# Editing a nanobody against a cyanobacterial restriction endonuclease domain

The target was a restriction endonuclease domain-containing protein from Cyanobacteriota, possibly just one domain of it.

Target sequence: MQLSATEAQQIALEFLLQDWNIPDAISDWFVVISSRLMGQYWYIVEIGIAGLPDRWYIQVYDTGECDPNYTFVSPIKSTEIDTDLGEFPAIIAEVLSSERNSR

Starting binder, a 113-residue nanobody: DVQLVESGGGLVQPGGSLRLSCAASESSISDYAIAWYRQGPGEQRELVAVITSSGTTGYADSVKGRFTISRDNAKNMVYLLMSNLRPEDTAVYYCNRNYYDPWGQGTQVTVSS

Predicted starting complex, target first:
């Protein structure tokens, strides 16, 4: 059974929210940017944070499973101080600090 | 596509206030997060503030406590209320839905005595 783009987008989003234990009240900070069908078998879903250049690229297979080895990319250099996150919800700032520093 | 037009900039003295407007003309913005960015002379574009579709906000350190982002979905507008302005706030201000979307013309804010 082949997933639709909308289904793949929702699966990838839910995977990322669950991976970081994001509360429902904060979930709209995560934004699906795009999805791309690779051949005819799986999607790459691009997810970002509202207003920010950071991106996740998550593979969603036609089985509805996500590859846990997703790619995270950011033009913001790894630092212990993220001045662009000054007054953001704490969990969003924590997620981005962790991802920016672990790459 | 959503087209956004910035307005409300001008010349203001330090300590003054301005309200910038981000107007959408073609499509509703109620389902989108909208952000304000600025770029000073010879500087890189930096995030100033963001408001999500549900109205949750985020601010850069440089403006927290002084700037307020808000939205009026009925009017298809997002605003940036800037208070206690400093010369360092001098920049062209842009609003956008997505960080990598093409910028509009922006609106110039100049803070000078």
């Amino acid at each position: 059974m082949q997933l639709s783009a909308t289904e793949a987008q929702q699966i990838a989003l839910e995977f990322l929210l669950q991976d970081w234990n994001i509360p429902d009240a904060i979930s709209d900070w995560f934004v699906v940017i795009s999805s791309r069908l690779m051949g005819q078998y799986w999607y790459i879903v691009e997810i970002g944070i509202a207003g920010l250049p950071d991106r996740w690229y998550i593979q969603v297979y036609d089985t509805g499973e996500c590859d846990p080895n997703y790619t995270f990319v950011s033009p913001i250099k790894s630092t212990e101080i993220d001045t662009d996150l000054g007054e953001f919800p704490a969990i969003i700032a924590e997620v981005l600090s962790s991802e920016r520093n672990s790459r | 596509d959503v087209q956004l037009v910035e307005s409300g900039g001008g010349l203001v003295q330090p300590g003054g206030s301005l309200r910038l407007s981000c107007a959408a003309s073609e499509s509703s913005i109620s389902d989108y997060a909208i952000a304000w960015y600025r770029q000073g002379p010879g500087e890189q574009r930096e995030l100033v503030a963001v408001i999500t579709s549900s109205g949750t906000t985020g601010y850069a350190d440089s403006v927290k406590g002084r700037f307020t982002i808000s939205r009026d979905n009925a009017k298809n507008m997002v605003y940036l209320l800037m208070s206690n302005l400093r010369p360092e706030d001098t920049a062209v201000y842009y609003c956008n839905r997505n960080y990598y979307d093409p910028w509009g013309q922006g609106t110039q804010v100049t803070v000078s005595s």

The site comprised the target's D24 to W29, the strand residues V31, I33 and R55, a loop from A50 to P53, and the loop residues P75, E87 and F88. The starting binder met D28 and W29 with its second recognition loop, CDR2, and P53 and R55 with its third, CDR3. Its framework lay against the target's G51.

Residues are numbered sequentially along each chain, not by an antibody scheme. All structures and outcomes here were computed from predicted interfaces, and none was measured. Each candidate was made from the current lead, initially the starting binder, and compared with it.

## 1. T52I and T57I

The first candidate replaced two CDR2 threonines with isoleucine. The binder's T52 had hydrogen-bonded to the target's D28 and rested against W29, while T57 only grazed W29, E87 and P89.

By the model, this candidate was far less likely to bind, and it was dropped. No reliable pose emerged. Isoleucine lacks threonine's hydroxyl, so losing the bond to D28 was a plausible cause, though the paired edits could not be separated.

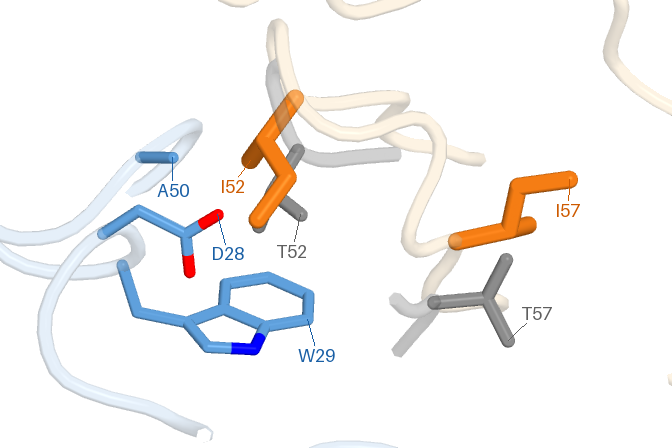
T52I and T57I near the target's D28, W29 and A50, with old side chains gray, new ones orange and target residues blue. Dashes in these pictures mark polar contacts in a single prediction; the discussion ignores those that don't recur across predictions.

## 2. S54A

The binder's S54, in CDR2, had hydrogen-bonded to the target's D28 through both its side chain and its backbone. Alanine removed its hydroxyl.

The model rated binding less likely, and serine stayed. A54 made neither bond and hardly reached D28. Since alanine still has the same backbone groups, the side chain may have helped hold the loop in position.

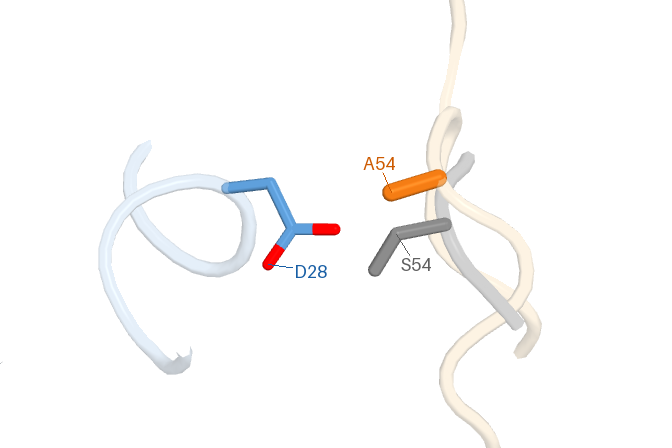
S54A beside the target's D28.

## 3. T56K

This edit put a long, positive lysine in place of the binder's T56, a CDR2 residue lying against the target's W29.

The result was less likely to bind in the model and was set aside. K56 kept the W29 contact, formed a salt bridge with D28 and hydrogen-bonded to the backbone of A25. Elsewhere, the binder's L47 lost the target's L52, and Y59 lost its contacts with E87. Accommodating lysine may have shifted the binder at a cost the new bonds did not repay.

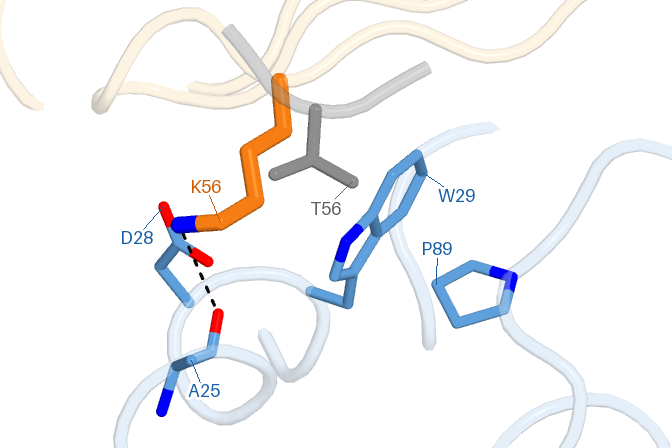
T56K with the target's A25, D28, W29 and P89.

## 4. N98R

In CDR3, the binder's N98 had hydrogen-bonded to the target's R55. It became arginine.

Binding became far less likely, by the model, and the edit was discarded. There was no dependable pose to inspect, but a bulky positive side chain facing another arginine could have brought both crowding and repulsion.

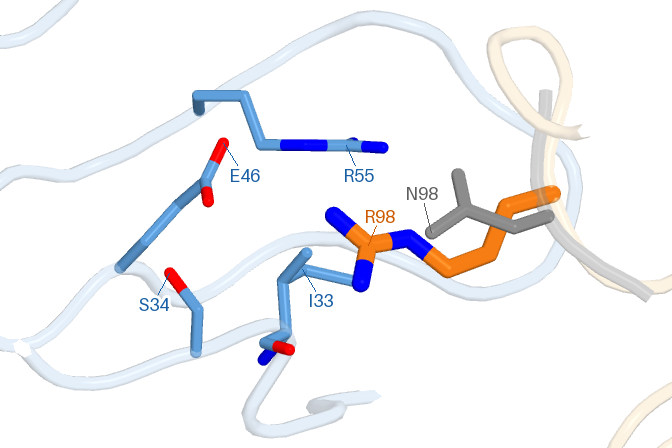
N98R laid onto the earlier design's pose, near the target's I33, S34, E46 and R55.

## 5. T52I and Y99W

Isoleucine again replaced the binder's T52, which touched the target's D28 and W29. In CDR3, tryptophan replaced Y99, which had rested on the target's L52 and P53.

The model judged the pair far less likely to bind and could not place it confidently, so the lead was unchanged. Sharing T52I with candidate 1 cast suspicion on that edit and left the effect of the larger ring at 99 unknown.

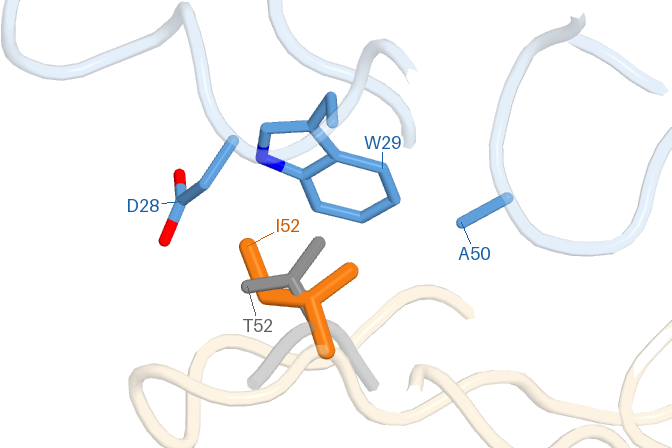
T52I near the target's D28, W29 and A50.

## 6. T52D and T57Y

Here the binder's T52, hydrogen-bonded to the target's D28, became aspartate. T57, at the fringe of W29, E87 and P89, became tyrosine.

This candidate was far less likely to bind, by the model, and was not kept. Its pose was uncertain. Aspartate would have set one negative charge beside another at D28, although the bulk of tyrosine might also have mattered.

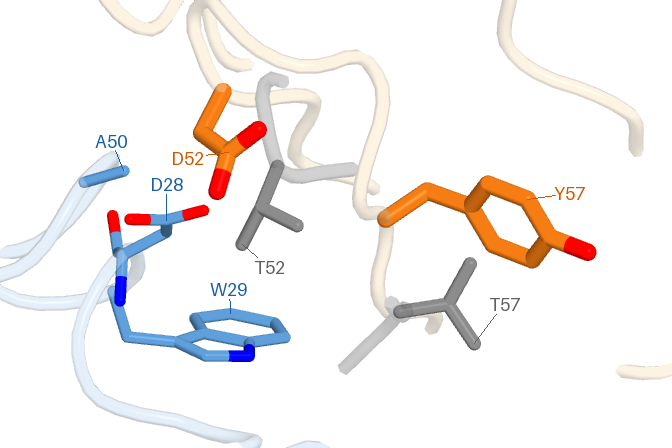
T52D and T57Y with the target's D28, W29 and A50.

## 7. T52S and Y59L

Serine preserved the hydroxyl with which the binder's T52 bonded to the target's D28, but removed its methyl group. Leucine replaced CDR2's Y59, which had lain against the target's E87 and made backbone hydrogen bonds with G86 and E87.

The modelled chance of binding fell steeply, and both edits were dropped. No trustworthy pose was found. Threonine's methyl may have mattered against W29, or losing the tyrosine ring may have been responsible.

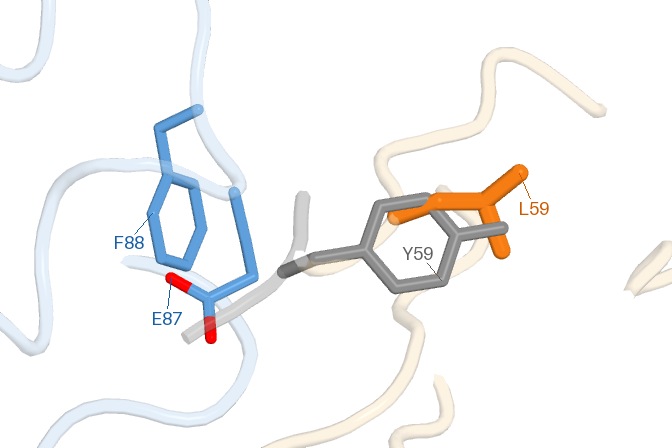
Y59L beside the target's E87 and F88.

## 8. T57I and G58A

Two neighboring CDR2 residues gained nonpolar bulk. The binder's T57 had only brushed the target's W29, E87 and P89, and G58 had been similarly distant from W29, E87 and F88.

By the model, this candidate was more likely to bind, and it became the current lead. A58 nestled against W29, E87 and F88, while I57 merely skimmed W29. The binder's K64 gained a salt bridge with E87. The L47 and Y59 contacts lost in candidate 3 disappeared here too, so they were apparently dispensable.

The new methyl at 58 plausibly filled a gap beside two aromatic rings, though neither edit was tested alone. Tolerance of T57I here also pointed toward T52I as the problem in candidate 1.

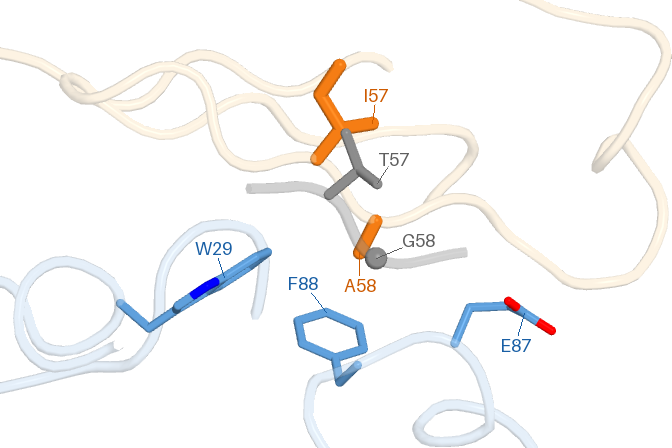
G58A and T57I with the target's W29, E87 and F88.

## 9. S53K and S54R

Two CDR2 serines became positively charged. The binder's S53 had scarcely touched the target's D28, while S54 had made two hydrogen bonds to it.

The model found the pair more likely to bind, making this the current lead. K53 lay against D28. R54 touched D28 too, kept the backbone bond to it, formed salt bridges with D24 and D28, and hydrogen-bonded to the backbones of D24 and A25. Long positive side chains seemed to suit this acidic patch, but the credit could not be divided between them.

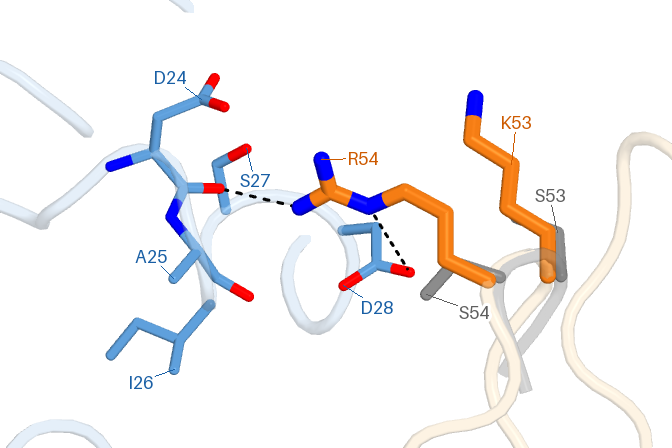
S54R and S53K along the target's D24 to D28.

## 10. R54K

Lysine preserved the charge of the binder's R54, which had bridged the target's D24 and D28 and bonded to the nearby backbone.

The candidate was about as likely to bind, by the model, so arginine remained. K54 kept only the backbone hydrogen bond and packing with D28. Arginine's salt bridges therefore seemed to add little, perhaps because exposed charges already interact well with water.

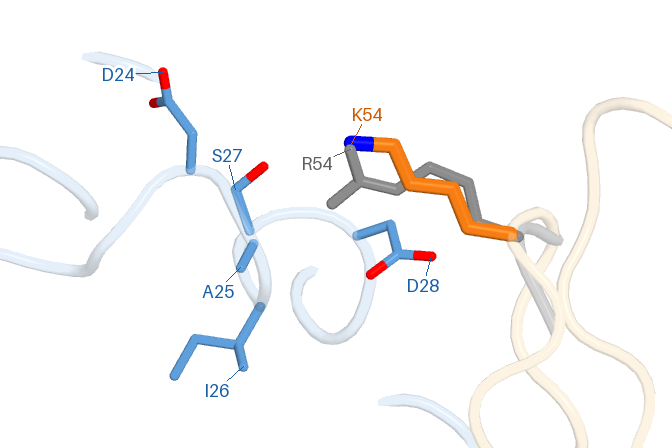
R54K along the target's D24 to D28.

## 11. T52W

The binder's T52 now packed against both D28 and W29 of the target while still hydrogen-bonding to D28. Tryptophan replaced it, with no accompanying edit.

The model made binding far less likely and offered no convincing pose. Threonine stayed. This single edit showed that position 52 itself was sensitive, probably because the large ring did not fit and could not reproduce the hydroxyl's bond.

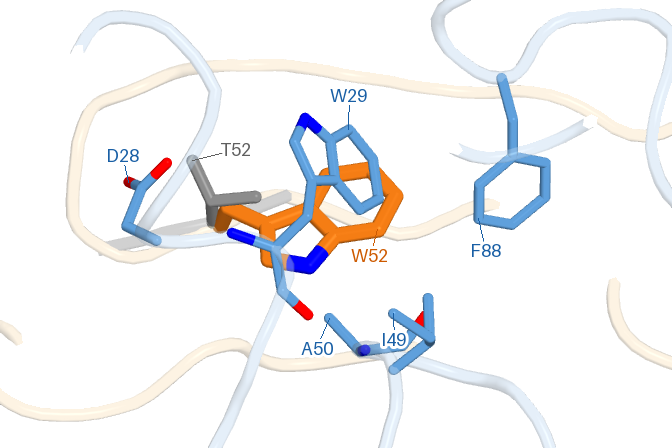
T52W laid onto the earlier design's pose, among the target's D28, W29, I49, A50 and F88.

## 12. T52D and Y99Q

Aspartate replaced the binder's T52 at the target's D28 and W29. Glutamine replaced Y99, whose ring had covered the target's L52 and P53.

Far less likely to bind by the model, this candidate was also discarded without a settled pose. Repulsion from D28 would fit both this result and candidate 6, but losing aromatic packing at 99 could have contributed.

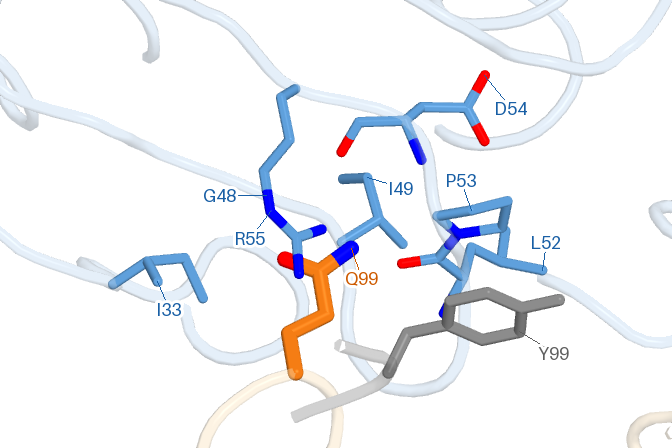
Y99Q laid onto the earlier design's pose, near the target's I33, G48, I49 and L52 to R55.

## 13. T56G

The binder's T56 had rested against the target's W29. Glycine removed the side chain altogether.

Binding was more likely, by the model, and this became the current lead. G56 hardly touched W29, so the contacts did not explain the gain. Glycine may have eased crowding or allowed a more comfortable turn in CDR2, either of which would also fit the poorer result with lysine.

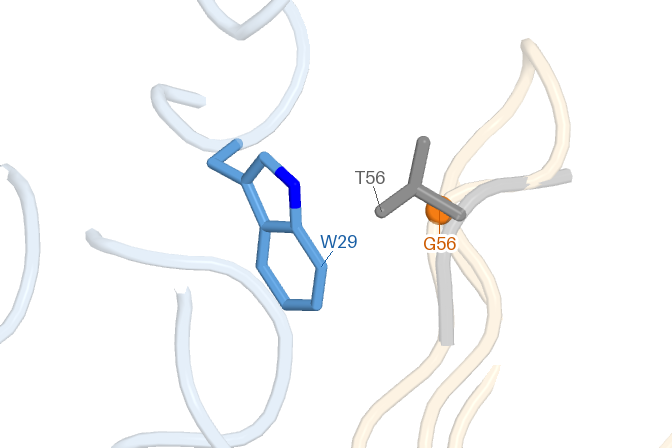
T56G beside the target's W29.

## 14. R54N

In this lead, the binder's R54 bridged the target's D24 and D28 and hydrogen-bonded to S27, to D28 and to the backbone of D24. It became the shorter, neutral asparagine.

The modelled likelihood of binding was essentially unchanged, and R54 was retained. N54 packed against D28 and bonded to it through both backbone and side chain. Positive charge thus appeared optional. Serine, arginine, lysine and asparagine had all kept the backbone bond that alanine lost.

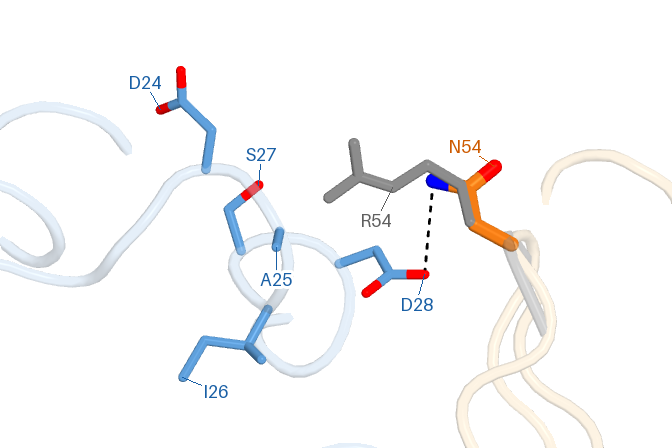
R54N along the target's D24 to D28.

## 15. T52L and R54A

Both edits exchanged polar binder residues for nonpolar ones. T52 had bonded to the target's D28 and touched W29, while R54 had engaged D24, S27 and D28.

The model rated the candidate far less likely to bind, and the lead stood. L52 still packed against D28 and W29 but made no hydrogen bond, and A54 barely reached D28. The binder's K53 also lost D28, and its V50 lost the target's G51. Stripping D28 of its hydrogen-bond partners was the likely cause, with each edit's share unknown.

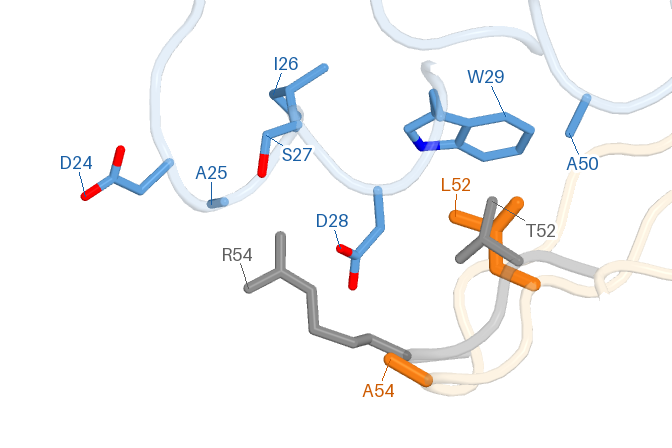
R54A and T52L with the target's D24 to W29 and A50.

## 16. Y100R

The binder's Y100, in CDR3, had lain against the target's P53 and R55 and hydrogen-bonded to the backbone of P53. Arginine took its place.

By the model, binding was about equally likely, so tyrosine stayed. R100 instead touched the target's I33 and bonded to the backbone of V32. The binder's A33 and N98 gained contact with the target's A50, and N98 bonded to the backbone of I49, while K53 lost D28. One set of contacts seemed to have been traded for another of similar value.

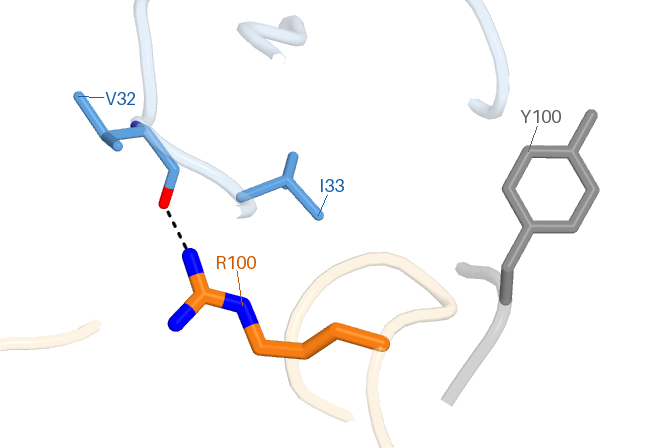
Y100R near the target's V32 and I33, with the old binder laid onto the new pose.

## 17. A35H and N98D

Histidine replaced the binder's A35, a CDR1 residue just within reach of the target's G51. Aspartate replaced N98, which in this lead rested on the target's I33.

The pair was less likely to bind, by the model, and was not carried forward. H35 packed against the target's A50 and G51 and bonded to the G51 backbone, while D98 formed a salt bridge with R55. However, the binder's Y37 lost its packing on G51, and V50 lost both G51 and F88. Histidine may have wedged these surfaces apart, though the aspartate's part was not isolated.

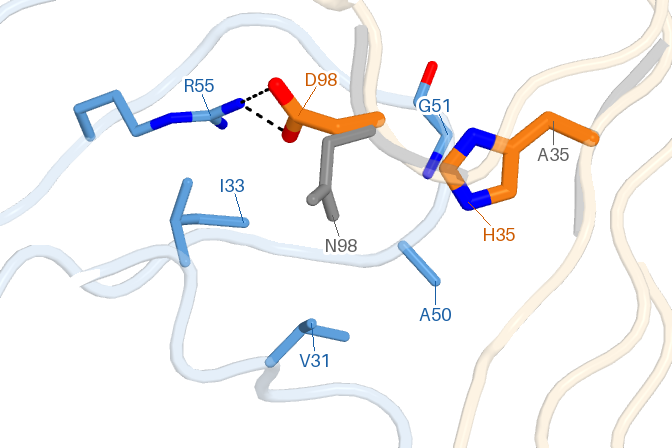
N98D and A35H with the target's V31, I33, A50, G51 and R55.

## The resulting design

Candidate 13 was the best overall, carrying S53K, S54R, T56G, T57I and G58A, all in CDR2. It had a confidently predicted interface and was far more likely to bind than the starting design, by the model.

Final sequence: DVQLVESGGGLVQPGGSLRLSCAASESSISDYAIAWYRQGPGEQRELVAVITKRGGIAYADSVKGRFTISRDNAKNMVYLLMSNLRPEDTAVYYCNRNYYDPWGQGTQVTVSS

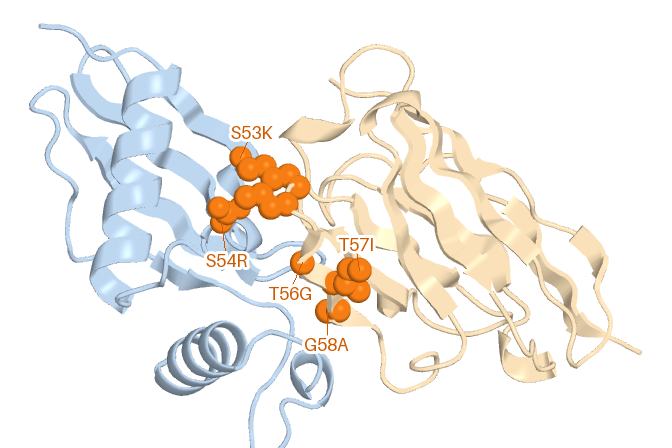
The final complex, with the target pale blue, the binder pale orange and the side chains that differ from the start as orange spheres.

## What this target wants from a binder

The predictions favored hydrogen-bond partners for the target's D28. Threonine at binder position 52 supplied one while fitting against W29. Every candidate that changed it fared far worse, although only tryptophan was tested alone. At 54, arginine, lysine and asparagine scored alike, while alanine was disfavored. Lysine at 53 accompanied a gain but was never isolated.

Around the target's W29 and F88, the model favored a close fit with small residues: glycine at binder position 56, and alanine at 58 together with isoleucine at 57. The binder's Y37, L47 and V50, never edited, covered the target's G51, with L47 and V50 also reaching F88, and K64 paired with E87. In CDR3, Y99 and Y100 covered the target's P53, though arginine was tolerated at 100.

The predictions argued against replacing T52, against lysine at 56 or arginine at 98, and against combining H35 with D98. New salt bridges alone were a poor guide: the favored designs kept D28 hydrogen-bonded and preserved the packing around the target's G51 and F88.